# Side-chain replacements in a minibinder against 1,4-dihydroxy-2-naphthoyl-CoA hydrolase

The target was 1,4-dihydroxy-2-naphthoyl-CoA hydrolase from Cyanophyceae: MGYIFEHQVRFHETDGAGVVYFANELVMCHTAYEASLAAAGLDVTAFFRAETLAYPIVHTSMDYRHPLRCGDRVTIHLTPTRLDDSSFEIQYQLTLEDAAMAQAVTRHVCIEVDNRRRSPLPTEMEQWLAQWSGNSPQTGQG

The starting design was a 63-residue minibinder: SNEEVLAMEVRDGITYLIVRKDDKLYLVILNKDGKILEEIFVGDADEYKDYEYIELFPYAFKQ

Structure prediction before any mutation:
């Protein structure tokens, strides 16, 4: 259920004490989000350069339970949920060898780039939500 | 522990974050490898409590 991404912590993601800088844990989550878009068939480069729609993060919540260090192989479990016609949330669970290291939630809003007003989620994002937000679709043709 | 990311946008391999550290806001800019390129004091957090993400970032990208 959801998308699973594996990331090995890089030295440049850590501070001078060798512990991951807190904002980089959210960047790791964003990397998992990017990978989930690609796995759903979206062109990630075009997605983040689009002149029509963008999906900025407008709210985050992080729970840092244990520090991550350079070389840690972190598993990120990503589960998106639609909130309304123009927005969605992504829940992340970060684990190291099954130990819970952190949890994150990000809220995203679909906007028109030119005027930055809310816009309904396009079909490609609804398909991405359907692919990662839950269990398999219902069985049978109908 | 008193730090949070309030907003984030990625464009052309660069990550732009609005980070609250205690009662202060910073614009943090990361390169594609996650290295901090800039950390710029923006103002007191109370000053921006009511702003939606869209309003925060127009000023950060006017270069």

The target site comprised helices bearing Phe22, Ala23, His30 and Phe48, a strand running from Ile57 to Thr60, and loop residues including Pro56 and Arg116. All structures and outcomes were computed, and none was tested experimentally.

## Trial 1: M8H and D33Y

Adding M8H and D33Y was predicted to weaken binding. Position 8 lay in the binder's first strand and position 33 in a loop. Neither design could be placed reliably on the target, so contacts offered no explanation, and the start remained the running best.

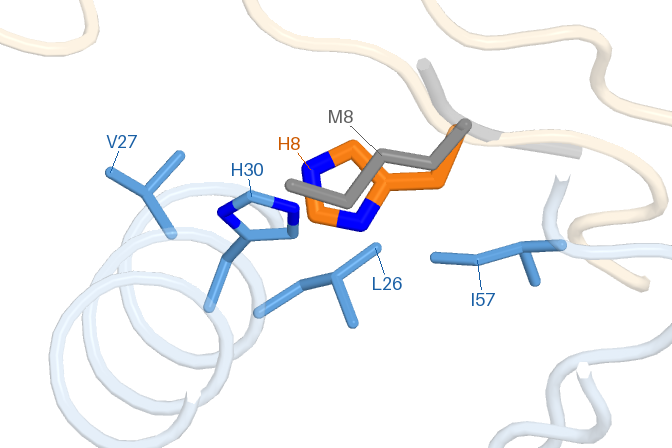
M8H near target Leu26, Val27, His30 and Ile57, with the old side chain gray, the new one orange and target residues blue. These views use one predicted model apiece and draw its polar contacts as dashes; a bond that most other predictions lack is treated as absent in the text.

## Trial 2: M8R and I54R

Under M8R and I54R, modelled binding was worse. Hydrophobic side chains in the binder's first strand and helix became charged, but the binding mode remained too uncertain to interpret.

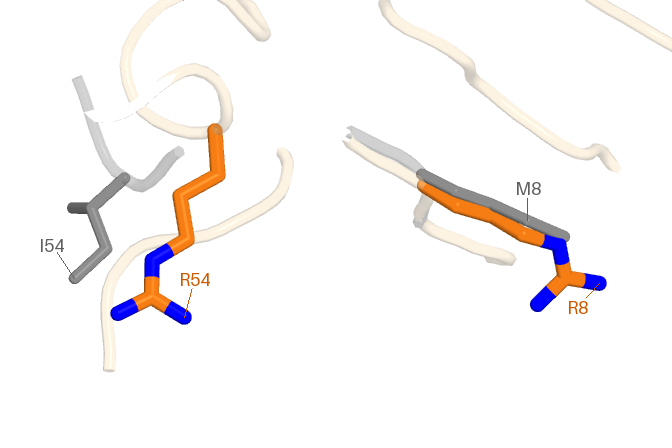
M8R and I54R, with the old binder overlaid on the new pose and no target residue near enough to draw.

## Trial 3: V5I and V10I

The V5I and V10I variant's predicted affinity seemed about the same as the running best's. These conservative first-strand replacements produced no defined binding mode and were not kept.

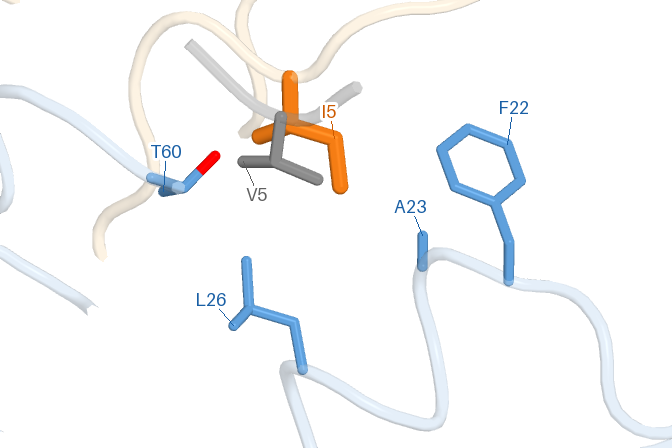
V5I near target Phe22, Ala23, Leu26 and Thr60.

## Trial 4: T15V and I54L

T15V and I54L yielded a tighter predicted binder and were carried forward. A defined pose emerged, with second-strand Val15 against target Val27. Helical Leu54 met target Pro56 and Val58, while its backbone hydrogen-bonded to Arg116. Both side chains plausibly suited these nonpolar surfaces, though their contributions could not be separated.

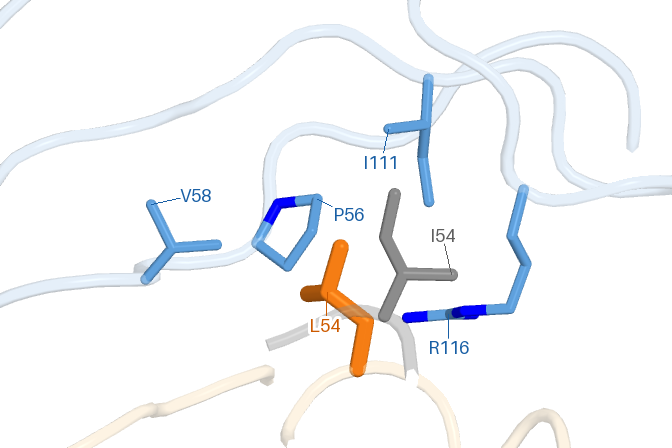
I54L near target Pro56, Val58, Ile111 and Arg116.

## Trial 5: E9R and I36L

The computed effect of E9R and I36L was reduced binding. First-strand Glu9 had rested on target Pro56 and formed a salt bridge with Arg116, while loop residue Ile36 had contacted target Tyr21. The pose became uncertain, perhaps because Arg9 repelled the target's arginine.

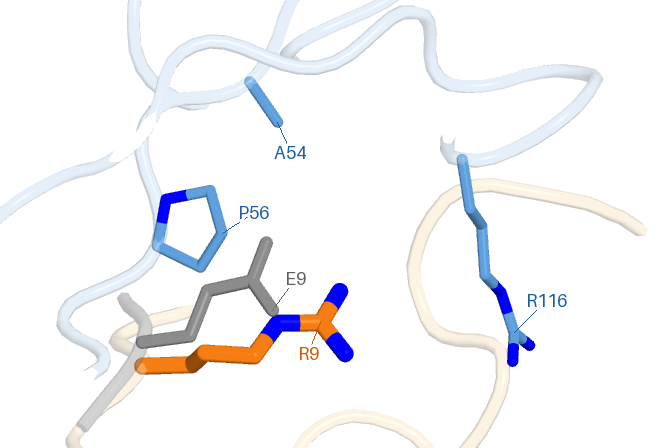
E9R near target Ala54, Pro56 and Arg116.

## Trial 6: L17M and P58A

Adding L17M and P58A was expected to tighten binding, and both were kept. Second-strand Met17 settled against target Ala23, which leucine had only grazed, and Ala58 gained contact with target Arg116. Methionine's reach and alanine's helical preference may have outweighed binder Met8's lost contacts with target Leu26 and Val27.

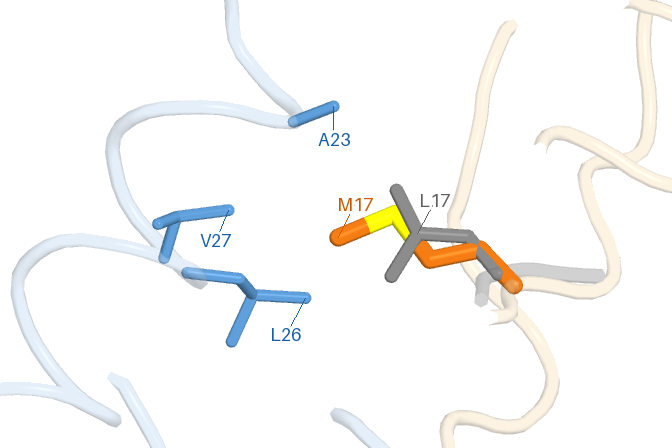
L17M near target Ala23, Leu26 and Val27.

## Trial 7: D12Y and M17Y

Under D12Y and M17Y, predicted binding was far worse. Loop residue Asp12 had shared a backbone hydrogen bond with target Phe48 and lain against Arg49, while Met17 had contacted target Ala23. No reliable pose survived, possibly because one or both rings were too bulky.

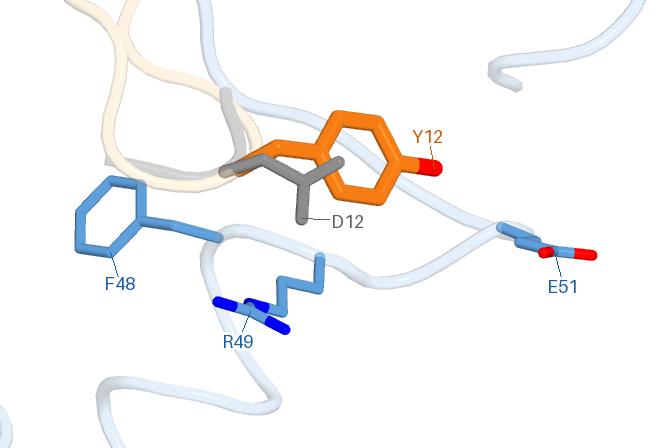
D12Y near target Phe48, Arg49 and Glu51.

## Trial 8: Y53Q and L54F

The Y53Q and L54F variant's computed affinity was far below the running best's. Position 53 made no stable contact in either form. Phe54 lost leucine's hold on target Pro56, Val58 and Arg116, and binder Ala58 also left Arg116, suggesting that the ring fitted poorly.

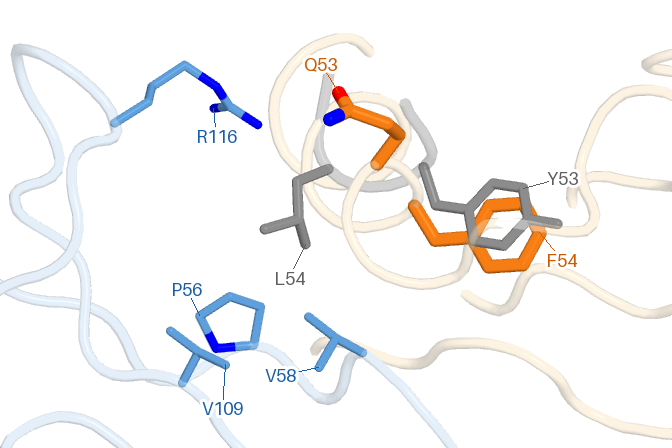
L54F and Y53Q with target Pro56, Val58, Val109 and Arg116.

## Trial 9: E3K and E9R

E3K and E9R yielded a far looser predicted binder, with no dependable pose. First-strand Glu3 had leaned on target Phe22, and Glu9 had paired with target Arg116. Either charge reversal could have contributed.

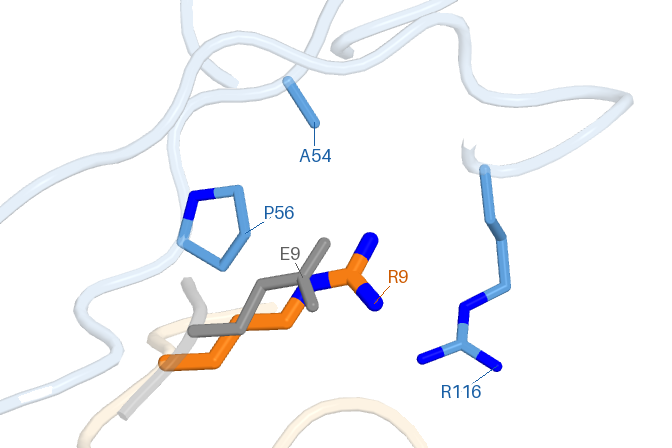
E9R beside target Ala54, Pro56 and Arg116.

## Trial 10: M17L and A58E

M17L and A58E greatly reduced modelled binding. Met17 and Ala58 had contacted target Ala23 and Arg116, respectively, whereas the variant could not be positioned reliably. Offering Arg116 another acidic partner was evidently insufficient in this combination.

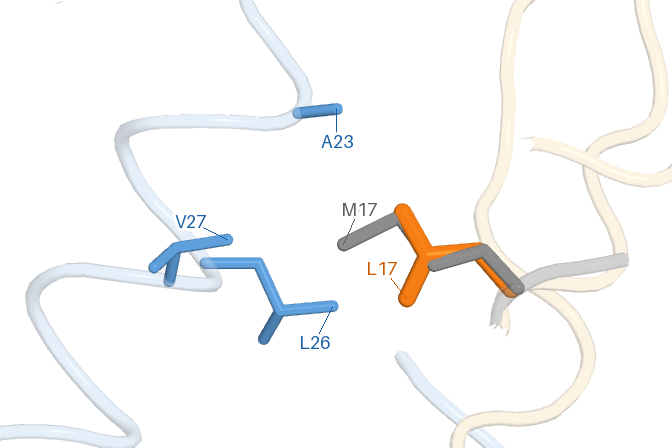
M17L near target Ala23, Leu26 and Val27.

## Trial 11: E3K and A58L

Adding E3K and A58L was predicted to make binding far weaker. Lys3 still met target Phe22, and Leu58 target Arg116. Binder Tyr53 gained contact with target Val58, but Asp12 lost its backbone bond to target Phe48. These modest shifts did not fully explain so large a decline.

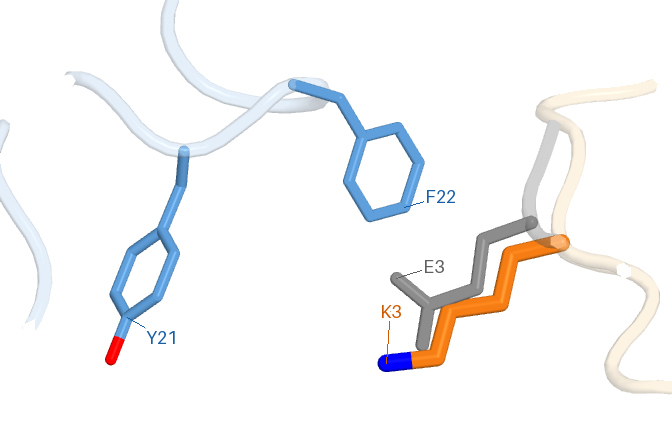
E3K near target Tyr21 and Phe22.

## Trial 12: F57L and F61M

Under F57L and F61M, computed binding was better, and both joined the running best. Both helical phenylalanines had merely brushed target Arg116; Met61 did likewise, and Leu57 made no lasting contact. Binder Val5 gained packing against target Thr60, so the benefit may have been indirect.

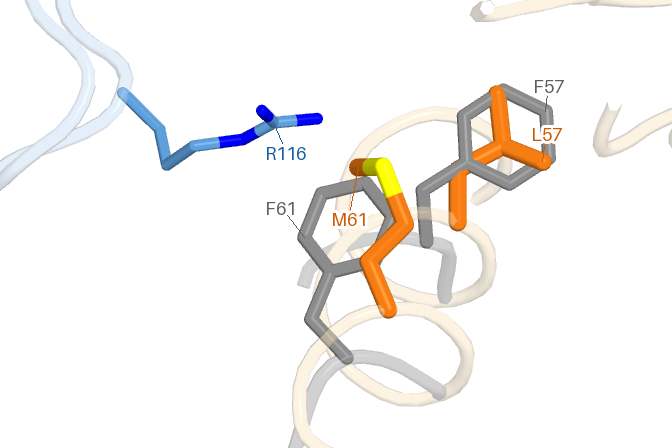
F61M and F57L with target Arg116.

## Trial 13: E9Y and V10L

The E9Y and V10L variant's predicted affinity was far lower. Leu10 preserved valine's contacts with target His30 and Phe48. Tyr9 spread across target Ala54, Tyr55 and Pro56 but gave up the salt bridge to Arg116, which also lost its links to binder Leu54 and Ala58. Binder Asp12 traded its bond to target Phe48 for a salt bridge with Arg49. Broader packing apparently could not offset these losses.

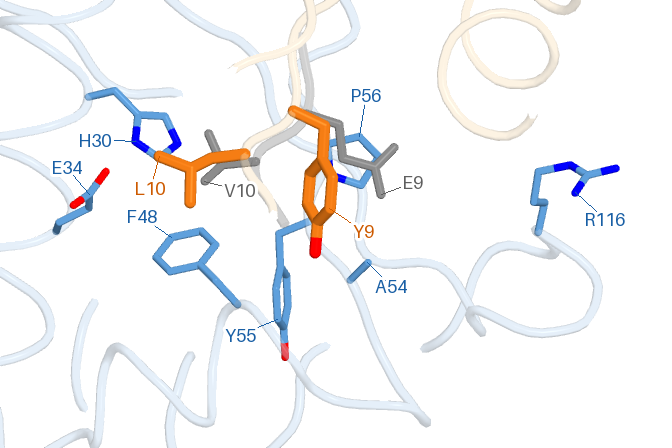
E9Y and V10L with target His30, Phe48, Tyr55, Pro56 and Arg116.

## Trial 14: M17L and L54I

The reversions M17L and L54I yielded a looser modelled binder. Leu17 only skimmed target Ala23, and Ile54 retained target Val58 and Arg116 but lost Pro56, suggesting that shape mattered beyond hydrophobicity. Binder Met8 regained target Leu26 and Val27, while binder Lys21 lost a hydrogen bond to target Tyr21.

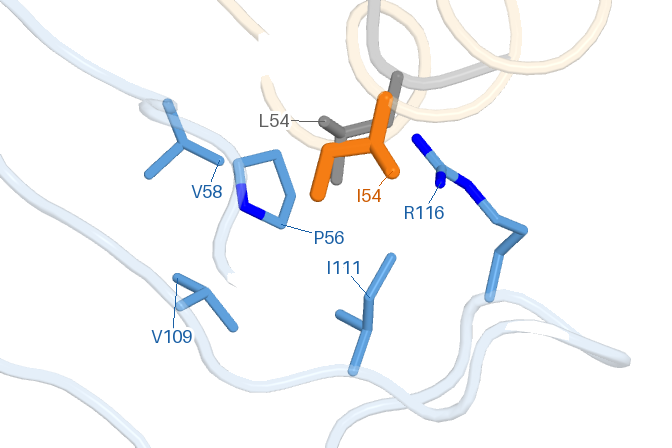
L54I near target Pro56, Val58, Val109, Ile111 and Arg116.

## Trial 15: D12N and Y53M

D12N and Y53M improved predicted binding and were retained. Asn12 kept the backbone bond to target Phe48 but no longer lay against Arg49, and Met53 lightly touched target Val58. Binder Arg11 gained a hydrogen bond to the target's Arg49 backbone, possibly outweighing Val5's lost packing against target Thr60.

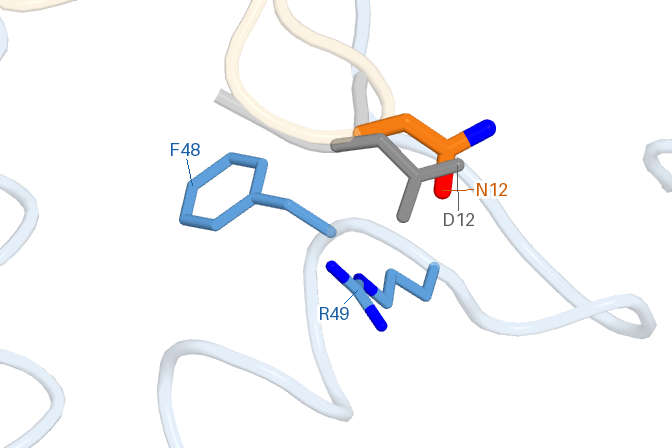
D12N near target Phe48 and Arg49.

## Trial 16: E9M and L54S

Adding E9M and L54S was expected to weaken binding greatly. Met9 lost the salt bridge and scarcely reached target Ala54 and Pro56. Small, polar Ser54 kept target Val58 and the backbone bond to Arg116 but lost Pro56 and Val109. New links from binder Glu55 to target Arg116, and binder Val5 to target Ala23, did not compensate.

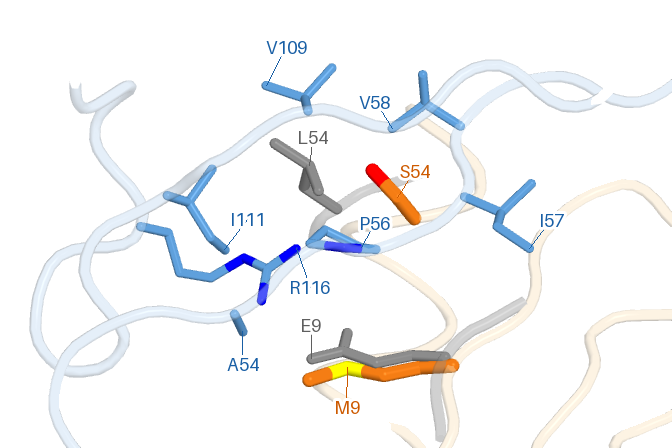
L54S and E9M with target Ala54, Pro56, Val58, Val109 and Arg116.

## Trial 17: E9L and M17V

Under E9L and M17V, modelled binding was far worse. Leu9 still met target Pro56 but could form no salt bridge, and the shorter Val17 hardly reached target Ala23. Binder Val5 and Met8 gained packing, but Arg11, Asp33 and Leu54 lost hydrogen bonds to target Arg49, His12 and Arg116, respectively.

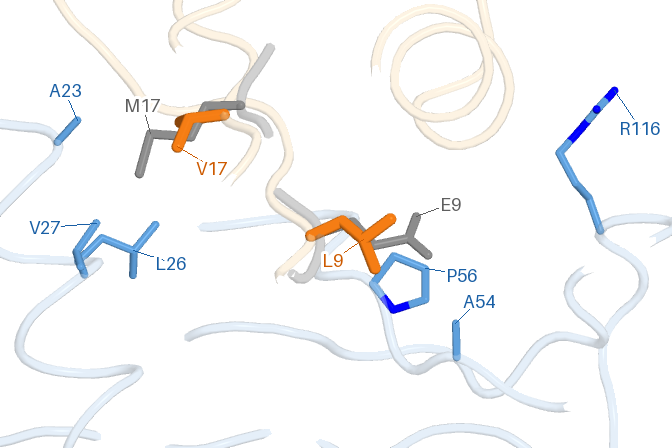
E9L and M17V with target Ala23, Leu26, Val27, Pro56 and Arg116.

## The final design and the target's preferences

The best design, from trial 15, carried D12N, T15V, L17M, Y53M, I54L, F57L, P58A and F61M, and was predicted to bind far better than the start, through a confidently modelled interface: SNEEVLAMEVRNGIVYMIVRKDDKLYLVILNKDGKILEEIFVGDADEYKDYEMLELLAYAMKQ

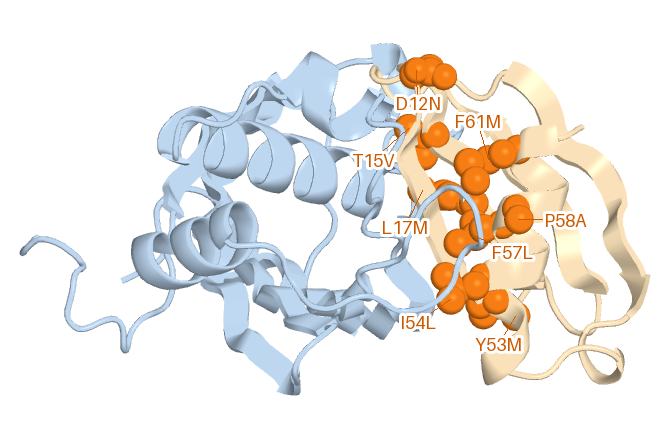
The final complex, with the target pale blue, the binder pale orange and side chains differing from the start as orange spheres.

The predictions favored a binder whose first strand paired with the target backbone, through Met8 to target Ile57 and Val5 to target Thr60. Nonpolar Val5 and Val19 covered target Phe22, and Val10 met target His30 and Phe48. Binder Asn12 held the backbone of target Phe48, while Arg11, Lys32 and Asp33 complemented the charges of target Glu51, Glu34 and Arg10.

Among the side chains tried, the predictions favored acidic Glu9 opposite target Arg116, aliphatic Leu54 on target Pro56, Val58 and Val109, flexible Met17 reaching target Ala23, and small Ala58 beside target Arg116. They disfavored variants that removed the acid at position 9, introduced lysine at 3, placed aromatic, polar or β-branched residues at 54, replaced Met17, or enlarged Ala58. Because replacements always came in pairs, each single-position preference remained an inference.